# Designing a minibinder against a STAS/SEC14 domain protein

Let's begin with a tyrosine on a loop of our target, a STAS/SEC14 domain-containing protein from Cytophagales. It shares the site with a leucine, an aspartate and two aromatic residues on a helix.

Target: MAAVPPPVYQIYYDAAQGYVRMDWNGYATSAQFREGTEYMLKLLVEHGAHKVLADIKTMTLIGQEDQNYVKFNFLPRAIERGFRAIALVRPSNYFNALAVEAISYRVQQTSVQIRLFDSLEEAQTWLQQVSC

Our 93-residue starting minibinder: NSEEDEEAERELFRRISRAKRILARYARREGGIISKLARSAIELFDQVYEEYRRWIRAGTSKAAAIEMAREPLELFEELYLKIERAAAAASSQ

Predicted structure:
Amino acid sequence: MAAVPPPVYQIYYDAAQGYVRMDWNGYATSAQFREGTEYMLKLLVEHGAHKVLADIKTMTLIGQEDQNYVKFNFLPRAIERGFRAIALVRPSNYFNALAVEAISYRVQQTSVQIRLFDSLEEAQTWLQQVSC
Amino acid sequence: NSEEDEEAERELFRRISRAKRILARYARREGGIISKLARSAIELFDQVYEEYRRWIRAGTSKAAAIEMAREPLELFEELYLKIERAAAAASSQ
């Protein structure tokens, strides 16, 4: 029997590690993408957390309007509410990677520390070492 | 109804297949950036098909899965048009 596929996203606060974890899988509609993105911020605020680990390796393309939402609407609000660092596991598809790079370029213009990795282990290690 | 859903499903697969066939010609014919973009775009269309199949296996109705596939298909078709325009511009130089 084929395993039940993972949900489009799973987002939770990892108390042992001290950061919010996001896993994104496949295609998220605009509604799902914004819902999950806002939920990540809610968890940061609820737990007084500042760091996010995002595994987006298998995430599909993010549309231009959703990229703009992240860059120009979400990011300023998140910074104000304590968002300080994010480690990303790189998407495998070229166009998904371009979308993520465009967002990362905008993030690099702020005080938020951002780094992309090929593995979850490297991402976790770096994120633990980041000073916020 | 079932017949309408089956026709919509066939149309979805026709759109994916058509885009992939055209992109495959660019992927084989030209080296460099256009070929690379075309190969990556093919992967995105494959993902629409795979996600649709996954939704069906998870119990999503055919009608609902077809509607859920609409947004990514439209997005990836927009990308396909950009690749075609880039390929046309390269040929005129």

Every structure, gain, loss and tie here is computed rather than measured. Mutations are always in the binder, and the residues they touch are the target's. Each variant is made from the best design so far, our template, which stays until beaten.

## Glu43Asp, Leu44Phe, Leu79Phe

We put aspartate in place of Glu43, which hydrogen-bonds to Asn93, and phenylalanine in place of Leu44 and Leu79, which both touch Phe95. The predicted effect on binding is a reduction. No reliable pose emerges; perhaps the added rings crowd Phe95.

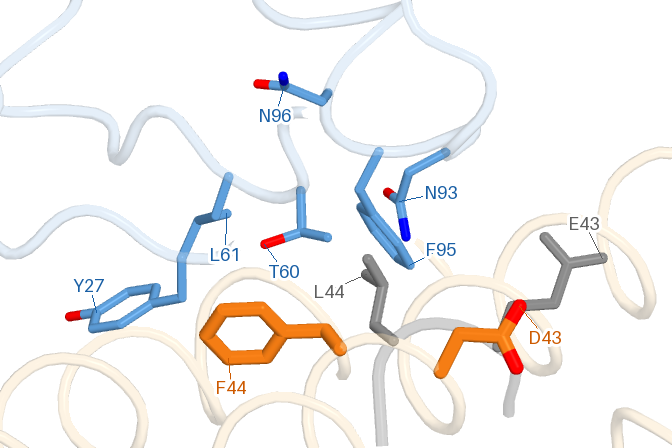
Leu44Phe and Glu43Asp, old side chains gray and new orange, with target Asn93 and Phe95 in blue. Dashes in these pictures mark polar contacts in a single prediction; the text goes by what most predictions agree on, which may be fewer bonds.

## Glu71Asp, Pro72Lys, Ile83Leu

On helix 3, aspartate goes in place of Glu71 and lysine in place of Pro72, both beside Tyr27, with leucine in place of Ile83, beside Phe95. This variant is expected to bind less tightly. Its placement is uncertain; aspartate may be too short for glutamate's hydrogen bonds to Tyr27 and Ser30.

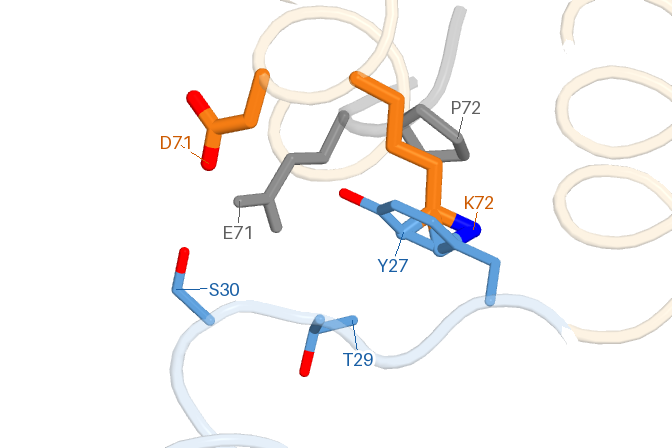
Glu71Asp and Pro72Lys with target Tyr27 and Ser30.

## Pro72Phe, Leu79Asn

Now take phenylalanine in place of Pro72, against Tyr27, and asparagine in place of Leu79, against Phe95. The complex is predicted to form less readily. We have no dependable contacts to explain why.

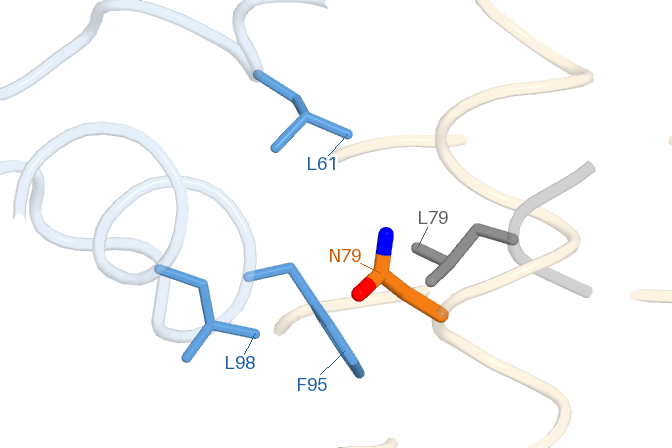
Leu79Asn with target Leu61 and Phe95.

## Arg54Gln, Pro72Phe, Leu75Lys

Here we have glutamine in place of Arg54, touching Pro5; phenylalanine in place of Pro72, touching Tyr27; and lysine in place of Leu75, touching Leu61 and Gly63. Introducing these greatly raises predicted affinity, and this becomes our template.

Phe72 lies against Tyr27 and Leu61, with a backbone hydrogen bond to Tyr27. Lys75 keeps leucine's contacts, hydrogen-bonds to Tyr27 and Ser30, and forms a salt bridge with Asp66. The binder's Glu51 and Trp55 also engage Tyr27, while Gln54 has no steady partner. Enclosing the tyrosine and pairing the charges probably help, although we cannot credit any single mutation.

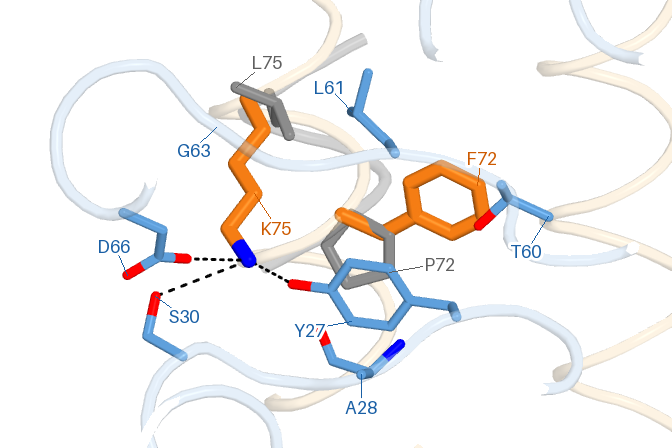
Leu75Lys and Pro72Phe with target Tyr27, Ser30 and Asp66.

## Phe72Leu, Phe76Gln

Consider leucine in place of Phe72, on Tyr27 and Leu61, and glutamine in place of Phe76, on Leu61 and Phe95. The modelled grip is far looser. The pose is unresolved, possibly because too much nonpolar surface is gone.

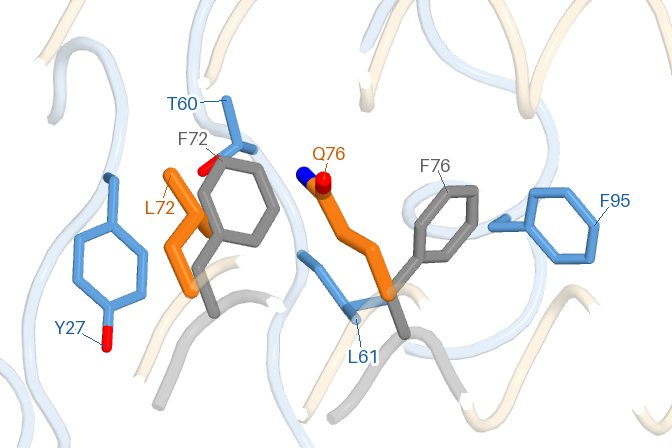
Phe72Leu and Phe76Gln with target Tyr27, Leu61 and Phe95.

## Leu44His, Met68Trp, Glu71Asn

Next comes histidine in place of Leu44, among Thr60, Asn93 and Phe95; tryptophan in place of Met68, on Thr29; and asparagine in place of Glu71, hydrogen-bonded to Ser30. The variant is predicted to perform far worse, with no settled pose. Polar histidine may suit the Phe95 surface poorly.

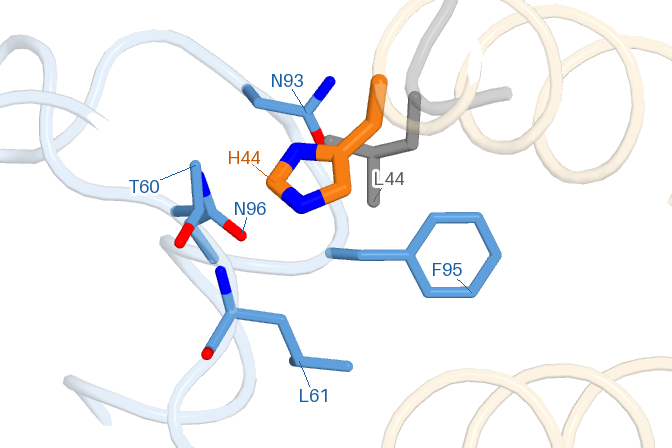
Leu44His with target Thr60, Asn93 and Phe95.

## Phe72Pro, Lys75Tyr, Leu79Tyr

We put proline in place of Phe72, beside Tyr27, and tyrosine in place of both Lys75, paired with Asp66, and Leu79, beside Phe95. The computed effect on binding is a large reduction. The geometry is uncertain, but losing both ring and charge is a plausible cause.

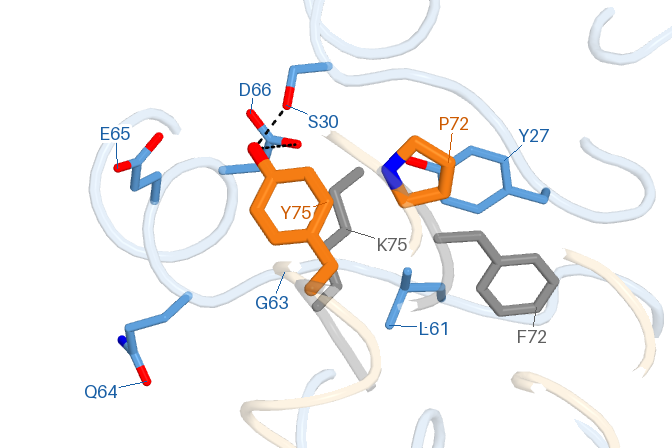
Lys75Tyr and Phe72Pro with target Tyr27 and Asp66.

## Glu51Asp, Glu71Lys, Lys75Met

Three of the binder's contacts with Tyr27 change: aspartate in place of Glu51, lysine in place of Glu71, and methionine in place of Lys75. This variant is expected to bind far less tightly. No trustworthy pose remains, perhaps because the hydrogen bonds around the tyrosine are disrupted.

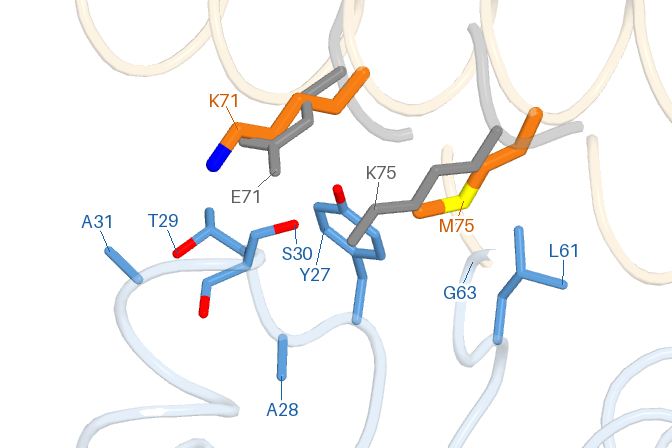
Lys75Met and Glu71Lys, laid onto the template's pose, with target Tyr27 and Ser30.

## Ser40Ala, Phe76Thr, Ser92Ala

Try alanine in place of Ser40, on Phe95; threonine in place of Phe76, on Leu61 and Phe95; and alanine in place of Ser92, which has no steady partner. The complex is predicted to form far more readily, and we keep all three.

Ala40 meets both Tyr94 and Phe95, Thr76 only grazes Leu61, and Ala92 stays free. The binder's Leu79 now reaches Leu61, though some contacts elsewhere disappear. Small, helix-favoring alanine may suit the aromatic pair, but the contacts hardly explain so large a gain. Notice that position 76 needs no ring here.

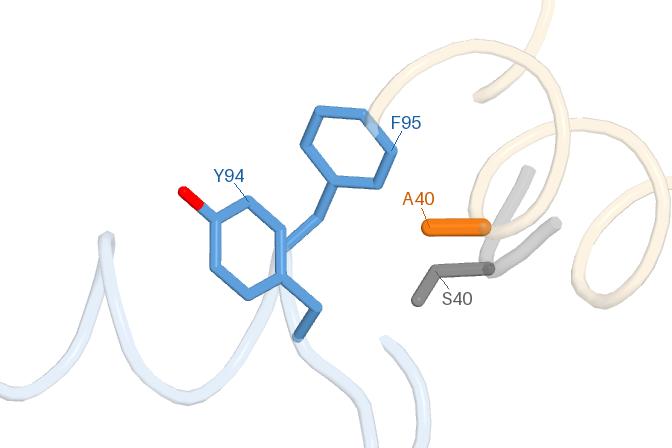
Ser40Ala with target Tyr94 and Phe95.

## Phe72Pro, Lys75His, Glu78Gln

Now proline goes in place of Phe72 and histidine in place of Lys75, both on Tyr27, with glutamine in place of the unengaged Glu78. Introducing these sharply lowers predicted affinity and leaves the pose in doubt. Proline offers less surface, and short, mostly neutral histidine probably cannot pair with Asp66.

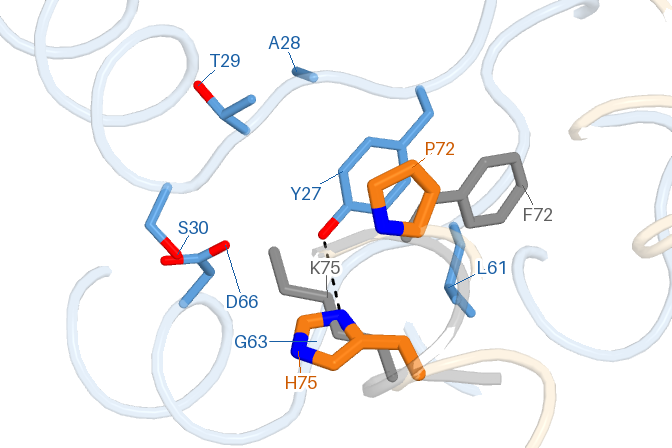
Lys75His and Phe72Pro with target Tyr27 and Asp66.

## Ala41Glu, Gln47Asn, Glu71Lys

Take glutamate in place of Ala41, brushing Phe95; asparagine in place of Gln47, brushing Thr60 and Asn93; and lysine in place of Glu71, hydrogen-bonded to Tyr27 and Ser30's backbone. The modelled grip is much looser, with no clear placement. One possible reason is that lysine's charged tip cannot accept hydrogen bonds.

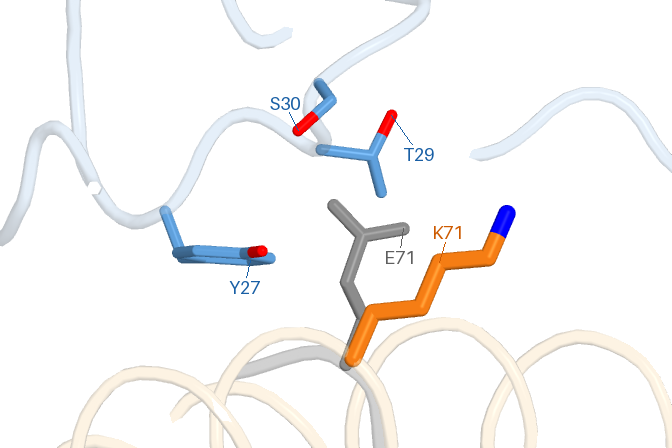
Glu71Lys, laid onto the template's pose, with target Tyr27 and Ser30.

## Lys75Leu, Thr76Ile

What about leucine in place of Lys75, partner to Tyr27, Ser30 and Asp66, and isoleucine in place of Thr76, skimming Leu61? The variant is predicted to perform far worse.

Leu75 rests against Tyr27, Leu61 and Gly63, but the hydrogen bonds and salt bridge are gone. Ile76 still only skims Leu61. This suggests that packing alone cannot replace lysine's charged tip.

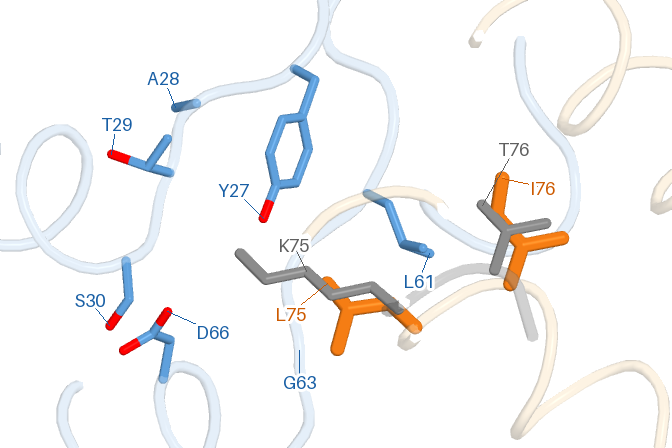
Lys75Leu and Thr76Ile with target Tyr27, Leu61 and Asp66.

## Leu44Ile, Glu51Gln

On helix 2, we put isoleucine in place of Leu44, against Asn93 and Phe95, and glutamine in place of Glu51, against Gly26 and Tyr27. The predicted effect on binding is about neutral, so the template stays. Ile44 adds Leu61, and Gln51 hydrogen-bonds to Tyr27's backbone. Similar side chains apparently do similar work.

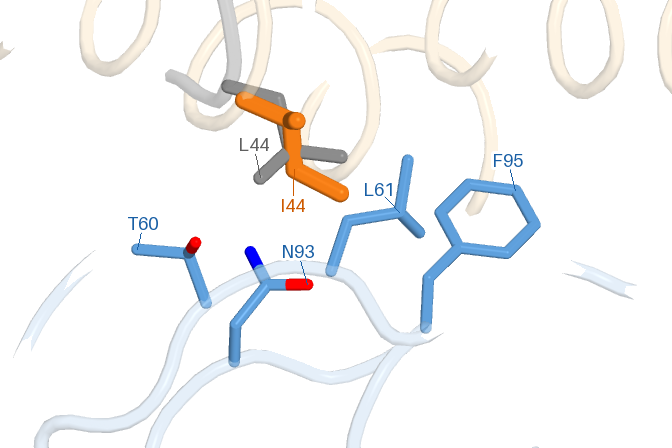
Leu44Ile with target Leu61, Asn93 and Phe95.

## Thr60Tyr, Phe72Met, Leu79Asn

Here tyrosine goes in place of the binder's own Thr60, an unengaged loop residue; methionine in place of Phe72, on Tyr27 and Leu61; and asparagine in place of Leu79, on Leu61 and Phe95. This variant is expected to bind less tightly. Met72 touches Tyr27 and target Thr60, and Asn79 keeps Phe95. Both lose Leu61, which may leave it poorly covered.

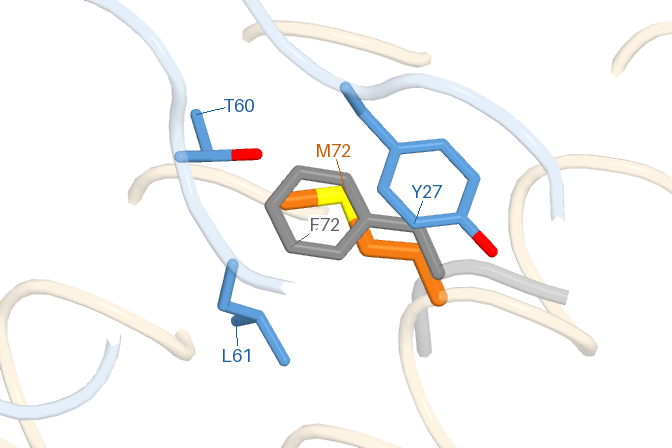
Phe72Met with target Tyr27, Thr60 and Leu61.

## Leu37Met, Leu79Asn

Now pair methionine in place of Leu37, against Tyr94 and Phe95, with asparagine in place of Leu79, against Leu61 and Phe95. The complex is predicted to form more readily, giving us a new template.

Met37 keeps both aromatic partners, and Asn79 keeps Phe95. Elsewhere on the binder, Ile33 reaches Tyr94, Leu44 reaches Leu61, and Ala40 gains a backbone hydrogen bond to Asn93. Flexible methionine may let helix 2 settle better, though its contribution is not isolated.

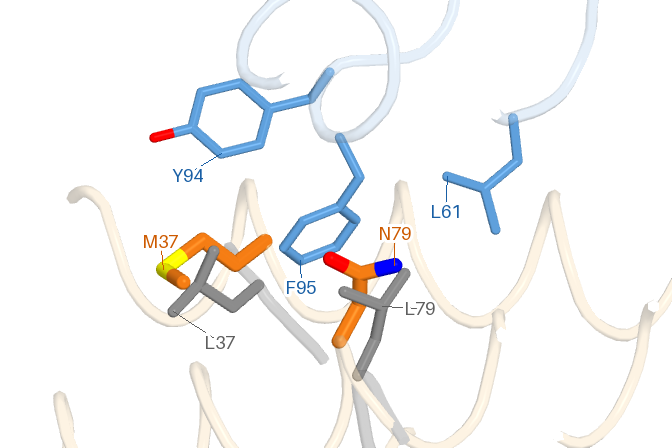
Leu37Met and Leu79Asn with target Leu61, Tyr94 and Phe95.

## Met37Leu, Met68Ile

We put leucine in place of Met37, on Tyr94 and Phe95, and isoleucine in place of Met68, on Thr29. The modelled grip is looser. Both keep those partners, and Ile68 adds Tyr27, but the binder's Ala40 loses its Asn93 bond and Ala58 leaves Pro5. Branched side chains may seat the helices less well.

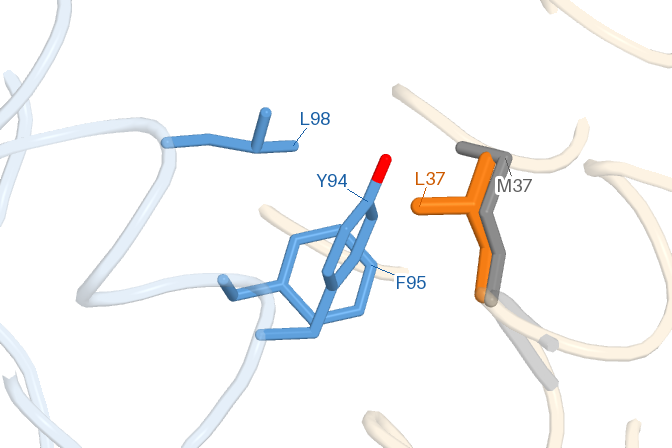
Met37Leu with target Tyr94 and Phe95.

## What this target wants

Our best design is the Leu37Met, Leu79Asn variant, which also carries Ala40, Gln54, Phe72, Lys75, Thr76 and Ala92. It is predicted to bind far better than the start, with a confidently modelled interface.

Final sequence: NSEEDEEAERELFRRISRAKRILARYARREGGIISKMARAAIELFDQVYEEYRQWIRAGTSKAAAIEMAREFLEKTEENYLKIERAAAAASAQ

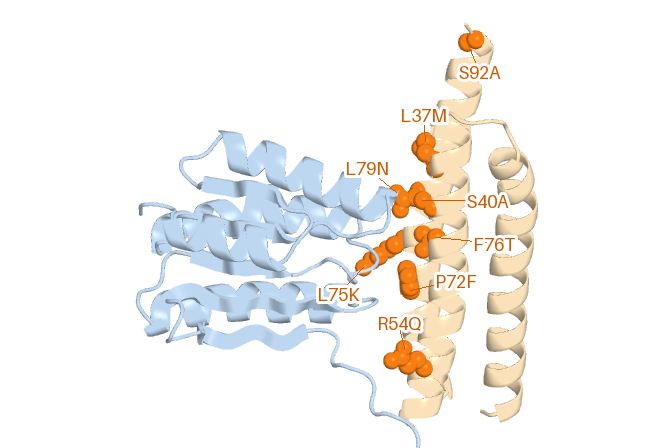
The final complex, target pale blue and binder pale orange, with mutated side chains as orange spheres.

The predictions favor surrounding the target's Tyr27. On the binder, that means an aromatic ring at 72, glutamate at 71 to accept hydrogen bonds, and lysine at 75 to reach Ser30 and Asp66 as well. Trp55 and either glutamate or glutamine at 51 complete the enclosure.

Against the target's Tyr94 and Phe95, they favor a largely nonpolar binder face: methionine at 37, alanine at 40, and leucine or isoleucine at 44. Polar residues can fit at 76 and 79, depending on the accompanying mutations.

They disfavor variants that remove the charge at 75, lose the ring at 72, shorten or reverse the charge of Glu71, or put a ring at 44. Since every variant combines mutations, each of these preferences remains an inference.